# Nanobody mutations at the PssE interface

Target, PssE from Altererythrobacter: MILVTVGTQLPFDRLVQAMDAIQPGLGIEVIAQNWTGSYQPQNIAVQERFGPAEFEQLARHAALIVAHAGIGSVLTARRLGKPIVLMPRTAGFGEHRSDHQLATARKLVGKPGVFIAMDEAELPGAIAKGLAAGDISTAENRGARQLVDAVAEFIHEGGTR

Starting nanobody, numbered sequentially along the chain: QVQLQESGGGLVQPGGSLRLSCAASGSISSLYGVGWYRQPPGKQREWVATIYRSDYQTYADSVKGRFAISRDNAKNTVYLQMNDLKPEDTAVYYCNARRGGAESWGQGTQVTVSS

The two are predicted to dock like this:
């Protein structure tokens, strides 16, 4: 099972629509948290939000998390030892007020268990890498925790543009 | 639009068992998730359990190990087997189904656990 999340602040129909198009070729159940998104998928499950306990269980069960490039999604994946594919929102599509998610994604390139798709065309390749990687070991998770701390530090400093 | 009807509620002693049924007016195999919620007296409605199209099941911590959600696609029915019932399980139990962005609720069935 692949868990998709767009966070709980803004919709991200471009990601949900891309995952819907990809799902038939994967043959894996895809469950998406789409917030206030309006896209009506044909091949994947969508729900506006999940309660914390339900989301936790879905995330622990998932073989891969696919998410917007938000810090909350990265922190969840690290805590659970899950591989994550990040696709950033862009201001050019009206998906965010700024390109902060692009900057976050670029900072995370090459980090253990983190795979980046800069757009929907890169999603299939990033998903294949994430599924092949599998769950993050305890030792690797400690290194990924330092990564999450570095991203958190970057966000504190990002208050100075 | 899916119509849902719950049944199987009633009065039971602590430690007893009940099985709730949720009958759907259409095919449940097309539903992305079917869940059970409950509203205890004087409290807000709370999530209990969900079954997904893949048969993966999720449970609230308060019922895990005591309750089991299941489905029969041929009968278009989802079940909640409730074992080792406690007074805290006293509530109106609601069935919920999701298809895309659409959500359907049943009318509810009362479960009362009392000595």
């Amino acid at each position: 099972m692949i868990l998709v999340t767009v966070g709980t602040q803004l919709p991200f129909d471009r990601l949900v629509q891309a995952m819907d198009a990809i799902q038939p070729g994967l043959g894996i159940e895809v469950i998406a948290q789409n917030w206030t998104g309006s896209y009506q998928p044909q091949n994947i499950a969508v729900q506006e939000r999940f309660g914390p306990a339900e989301f936790e269980q879905l995330a622990r069960h998932a073989a891969l998390i696919v998410a917007h490039a938000g810090i909350g999604s990265v922190l969840t994946a690290r805590r659970l030892g899950k591989p994550i594919v990040l696709m950033p929102r862009t201001a050019g599509f009206g998906e965010h007020r700024s390109d902060h998610q692009l900057a976050t994604a670029r900072k995370l390139v090459g980090k253990p268990g983190v795979f980046i798709a800069m757009d929907e065309a890169e999603l299939p390749g990033a998903i294949a890498k994430g599924l092949a990687a599998g769950d993050i070991s305890t030792a690797e998770n400690r290194g990924a925790r330092q990564l999450v701390d570095a991203v958190a530090e970057f966000i504190h400093e990002g208050g100075t543009r | 639009q899916v119509q849902l009807q719950e049944s199987g509620g009633g009065l039971v002693q602590p430690g007893g068992s009940l099985r709730l049924s949720c009958a759907a007016s259409g095919s449940i195999s097309s539903l992305y998730g079917v869940g059970w919620y409950r509203q205890p007296p004087g409290k807000q409605r709370e999530w209990v359990a969900t079954i997904y199209r893949s048969d993966y099941q999720t449970y609230a911590d308060s019922v895990k190990g005591r309750f089991a959600i299941s489905r029969d696609n041929a009968k278009n029915t989802v079940y909640l087997q409730m074992n080792d019932l406690k007074p805290e399980d006293t509530a109106v139990y609601y069935c919920n189904a999701r298809r895309g962005g659409a959500e359907s609720w049943g009318q509810g069935t009362q479960v009362t656990v009392s000595s």

All structures and outcomes below are unverified predictions from a computational model.

## CDR2 and its surroundings

With Tyr56Phe/Thr58Val/Gly101His, the binder was predicted to grip the target far worse than the starting sequence. The design removed the Tyr56 hydroxyl, the likely donor to the backbone of target Gln57, and altered Thr58, which lay against the same residue. No reliable pose emerged, leaving the cause unresolved.

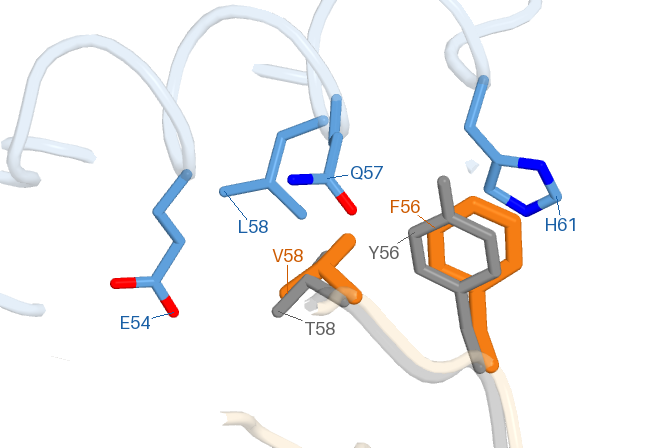
Tyr56Phe/Thr58Val overlaid on the earlier pose near target Gln57 and His61, with old side chains gray, new ones orange and target residues blue. Only one of the repeated predictions is pictured each time, with dashes for its possible hydrogen bonds; the text counts only contacts that most of the models share.

The Tyr52Met/Arg53Lys/Tyr59His substitutions sharply reduced predicted affinity. Tyr52 had packed against target Ile31 and Leu58 and hydrogen-bonded to target Glu54. Flexible methionine may have replaced that ring poorly, although the complex could not be modelled with confidence.

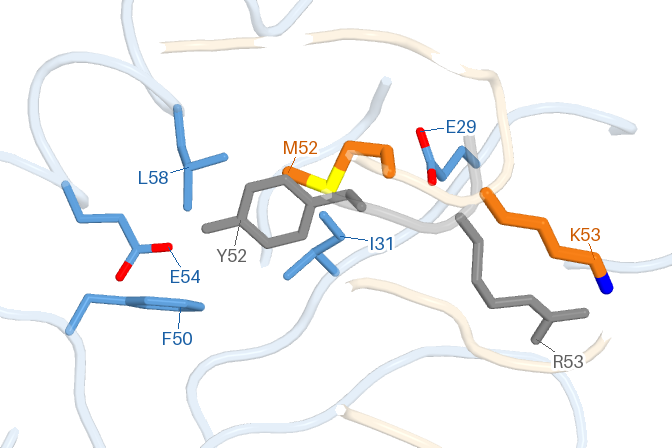
Tyr52Met/Arg53Lys near target Glu29, Ile31 and Glu54.

The Arg53Asn/Tyr56Phe variant was predicted to bind far more tightly and became the parent sequence. Arg53 had only grazed target Glu29, whereas Asn53 formed a backbone hydrogen bond to it. Phe56 gave up the tyrosine's hydrogen bond but packed against target Gln57, Leu58 and His61, suggesting that this patch suited a nonpolar ring. The two contributions could not be separated.

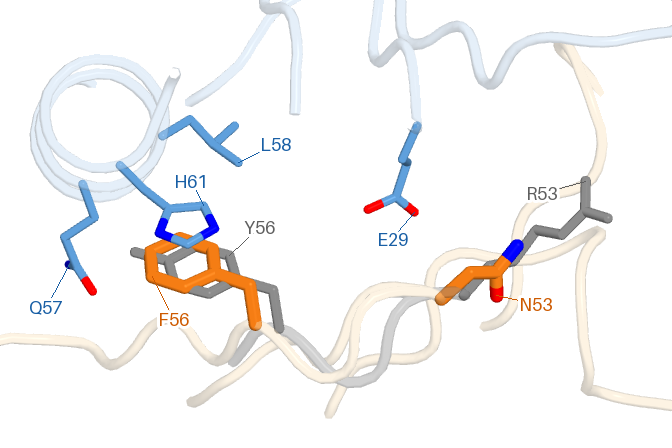
Arg53Asn/Tyr56Phe with target Glu29, Gln57, Leu58 and His61.

Once Thr50Val/Tyr52Phe/Gly101Asn was introduced, modelled binding became much looser. Binder positions 50 and 52 each lost a hydroxyl and its hydrogen bond to target Glu54, plausibly leaving that carboxylate short of partners. Asn101 reached the backbone of target Gly37, but the pose shifted and the binder's backbone bonds to target Glu29 disappeared.

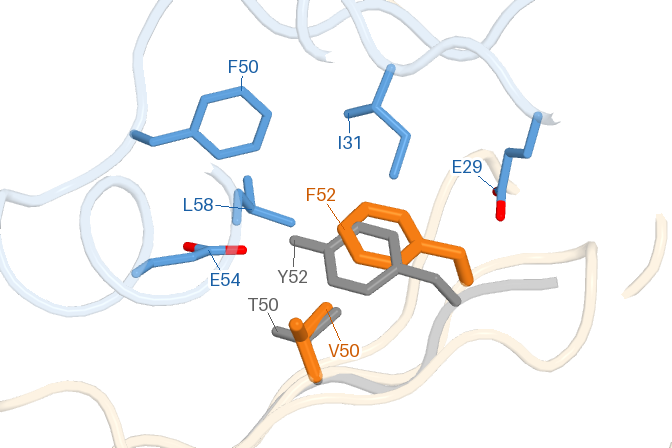
Thr50Val/Tyr52Phe near target Ile31, Glu54 and Leu58.

With Asn53Arg/Thr58Val/Tyr59Gly, the binder was expected to grip the target better, and this design became the parent sequence. Thr58 had lain against target Glu54 and Gln57; in a shifted pose, Val58 packed against target Gln57, Leu58 and His61, a setting that probably favored its nonpolar side chain. Binder Tyr32 and Trp47 also gained packing. The restored Arg53 and new Gly59 made little contact, and the backbone hydrogen bonds at both positions were lost.

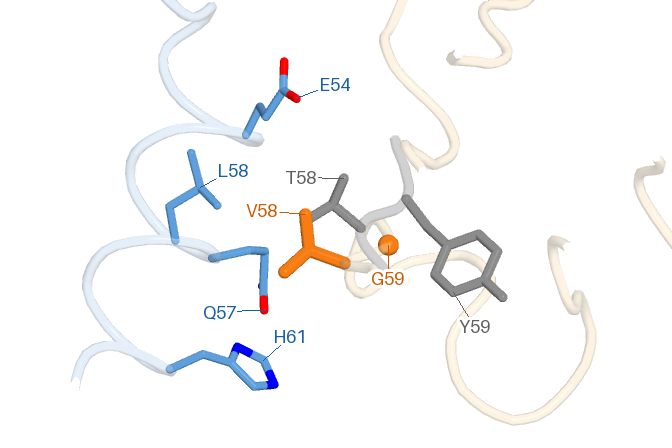
Thr58Val/Tyr59Gly with target Gln57, Leu58 and His61.

The Tyr52Lys/Arg53Asp/Ser54Gly substitutions greatly lowered predicted affinity. Lysine put a charge where the ring had met target Ile31 and Leu58, and glycine removed the serine that had hydrogen-bonded to target Glu29. Without a dependable pose, no single mutation could be blamed.

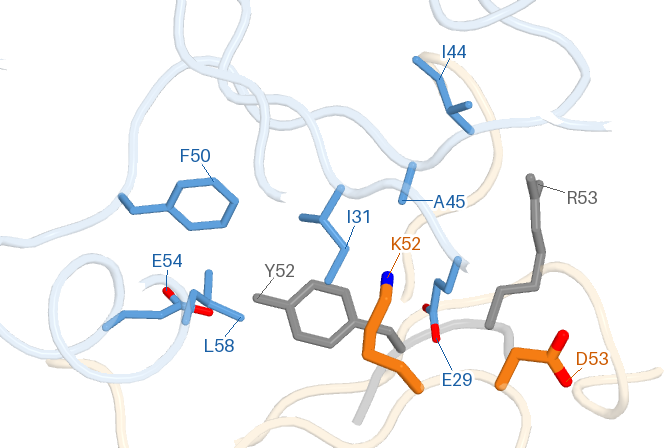
Tyr52Lys/Arg53Asp near target Glu29, Ile31 and Leu58.

## CDR1 and the CDR2 core

The Tyr32Met/Thr50Ile variant was computed to bind far less tightly than the parent sequence. Tyr32 had covered target Pro41, Ala45 and Val46, while Met32 lay along target Asn43, Ile44 and Ala45. Ile50, like valine before it, could not hydrogen-bond to target Glu54, again suggesting a need for the threonine hydroxyl.

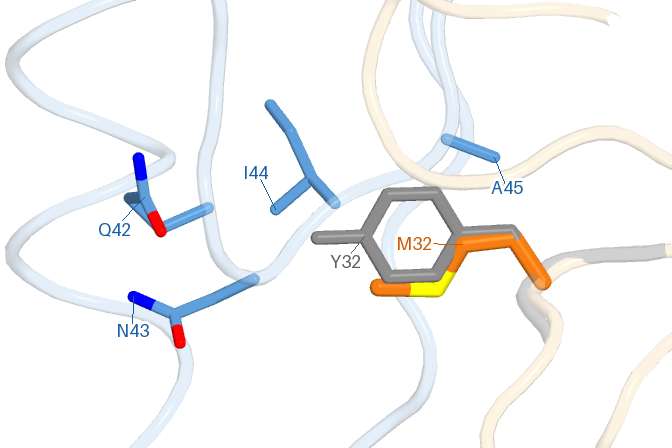
Tyr32Met beside target Asn43, Ile44 and Ala45, with the old binder overlaid on the new pose.

After Tyr52Leu/Ser54Tyr/Phe56Trp was introduced, predicted binding was much weaker. Phe56 had nestled among target Met1, Ile31, Leu58 and His61. Larger rings there and beside target Glu29 may have crowded the loop, but no credible pose was available to test this.

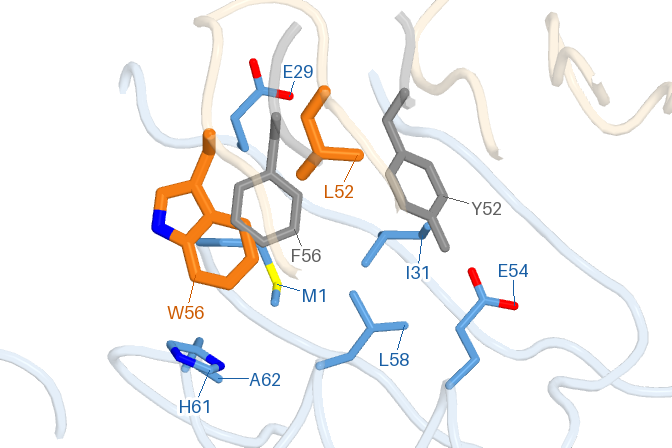
Tyr52Leu/Phe56Trp near target Met1, Ile31, Leu58 and His61.

With Tyr52Phe/Phe56Val/Glu103Gln, the modelled grip was far worse. Phe52 retained its packing but lost the hydrogen bond to target Glu54. Val56 still touched target Met1 and His61, yet appeared too short to reach target Ile31 and Leu58. In CDR3, Gln103 did not keep the glutamate's hydrogen bond to target Gln47.

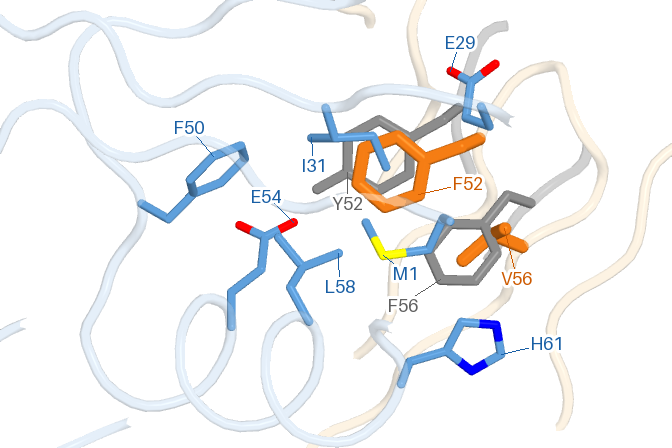
Tyr52Phe/Phe56Val with target Met1, Ile31, Glu54 and Leu58.

## CDR3 and the neighboring loops

The Tyr52Arg/Ser54Lys/Arg98Gln substitutions severely reduced expected affinity. Neutral glutamine could not maintain the salt bridge from Arg98 to target Glu54, and position 52 again traded a ring for a charge near hydrophobic residues. Both explanations remained tentative because the pose was uncertain.

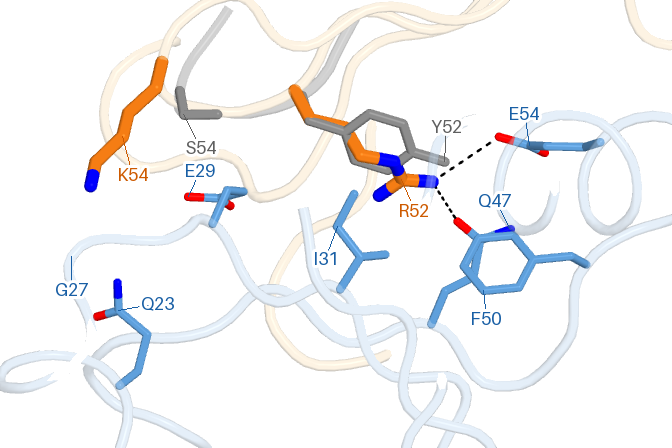
Tyr52Arg/Ser54Lys near target Glu29, Ile31 and Glu54.

The Tyr52Trp/Gly59Asp/Gly101His variant was predicted to bind more tightly and became the parent sequence. Gly101 had made no stable contact, whereas His101 hydrogen-bonded to target Glu48 and the backbone of target Trp35 and Gly37, and packed against target Thr36. Its compact, polar ring appeared well suited to this loop. Trp52 packed against target Ile31, Ala45 and Phe50 without bonding to target Glu54, so that bond was dispensable here. Asp59 scarcely touched the target.

The gain could not be assigned to one mutation. Notably, this sequence contained all three mutations of the first design, indicating that their effect depended on the surrounding residues.

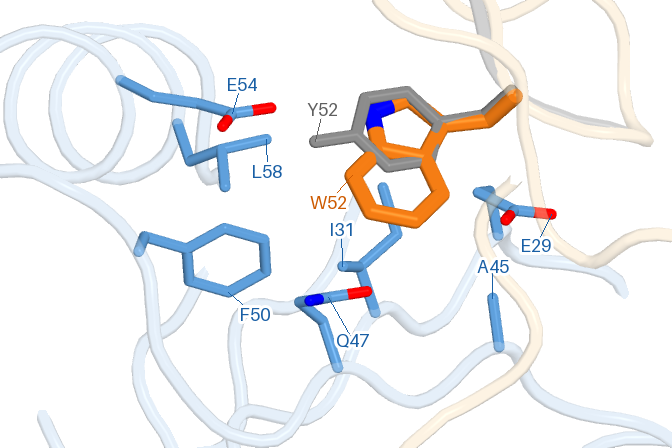
Tyr52Trp with target Ile31, Ala45, Phe50 and Glu54.

Once Tyr32Leu/Arg99Ser/Gly100Pro was introduced, computed binding loosened greatly. Tyr32 had hydrogen-bonded to target Gln40 and the backbone of target Pro41 while packing broadly; Leu32 kept only target Ala45. Positions 99 and 100 made little contact before or after, but proline may have reshaped CDR3, since binder His101 and Glu103 both lost hydrogen bonds.

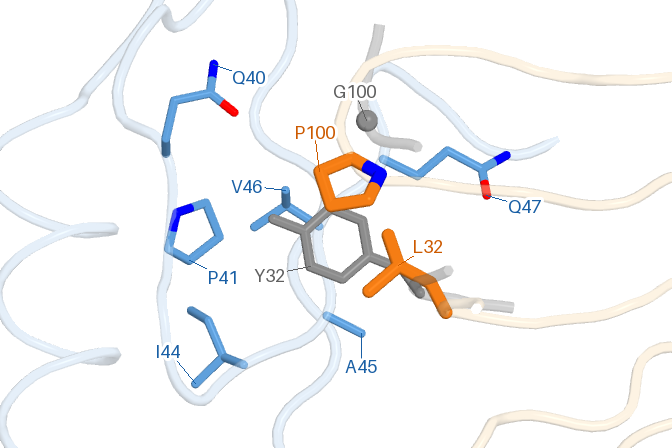
Tyr32Leu/Gly100Pro near target Gln40, Pro41, Ala45 and Val46.

With Ser54Gly/Arg98Lys, the predicted grip was about the same, and the parent sequence was retained. Gly54 lost the hydrogen bond to target Glu29, and Lys98 exchanged the salt bridge to target Glu54 for a hydrogen bond and packing with target Gln47. A new bond from binder Trp52 to target Glu54 may have helped compensate.

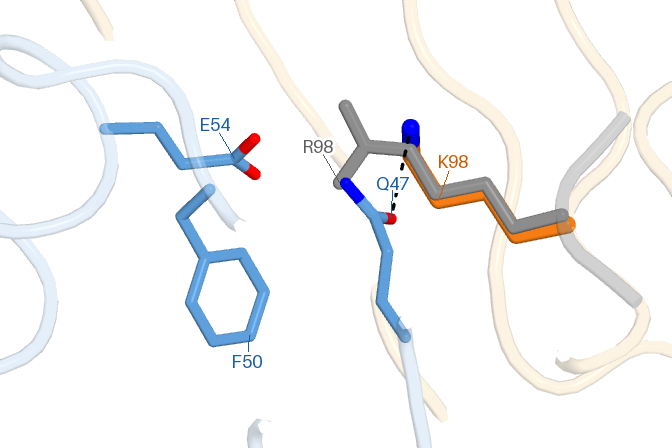
Arg98Lys with target Gln47, Phe50 and Glu54.

The Tyr32Trp/Ser54Arg/His101Leu substitutions reduced predicted affinity. Trp32 moved toward target Gln42, Asn43 and Ile44 and lost the tyrosine's hydrogen bonds. Leu101 rested on target Ser38 and Gln40, unable to reproduce the histidine's polar contacts. These losses apparently outweighed a new salt bridge from Arg54 to target Glu29.

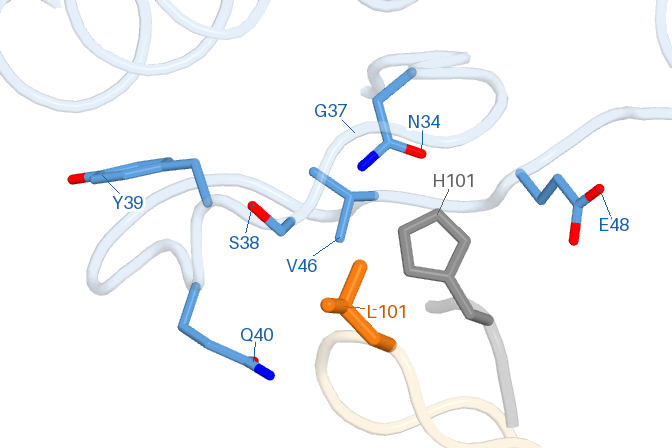
His101Leu near target Gly37, Ser38, Gln40 and Glu48.

The Val58Ile/Arg98Lys variant was modelled as binding about as tightly as the parent sequence and was not carried forward. Ile58 covered the same target residues as valine. Lys98 kept the salt bridge to target Glu54 and also engaged target Gln47, while binder Tyr37 gained a hydrogen bond to target Glu54. The added contacts brought no clear benefit.

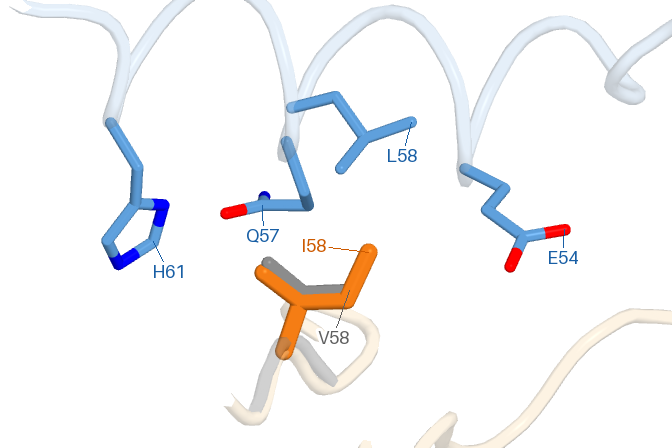
Val58Ile with target Gln57, Leu58 and His61.

## What PssE favors in a binder

The best design carried Tyr52Trp/Tyr56Phe/Thr58Val/Tyr59Asp/Gly101His and was predicted to bind far better than the starting nanobody, with a confidently modelled interface.

Final sequence: QVQLQESGGGLVQPGGSLRLSCAASGSISSLYGVGWYRQPPGKQREWVATIWRSDFQVDADSVKGRFAISRDNAKNTVYLQMNDLKPEDTAVYYCNARRGHAESWGQGTQVTVSS

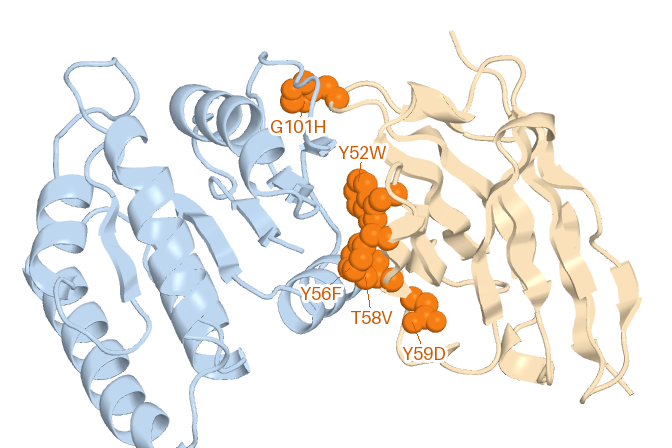
The final complex, with the target pale blue, the binder pale orange and side chains differing from the start as orange spheres.

The predictions favored a nonpolar core in CDR2: tryptophan or tyrosine at binder position 52 against target Ile31, phenylalanine at 56, and valine or isoleucine at 58 against target Leu58 and His61. Beside this core, target Glu54 appeared to prefer a hydroxyl at binder position 50 and arginine or lysine at 98. Further out, the models favored binder Tyr32 against target Gln40 and Pro41, and binder His101 against the loop around target Gly37.

In the framework, binder Trp47, Asp61 and Lys64 contacted the target helix bearing Gln57 but were never varied. Binder Ser54 and Glu103 supplied hydrogen bonds that could be lost without a net predicted penalty in one design.

The predictions argued against non-aromatic residues or phenylalanine at binder position 52, nonpolar residues at 50, valine or tryptophan at 56, loss of the charge at 98, proline at 100, and replacing Tyr32 or His101. Because every design combined mutations, these preferences remained inferences rather than isolated effects.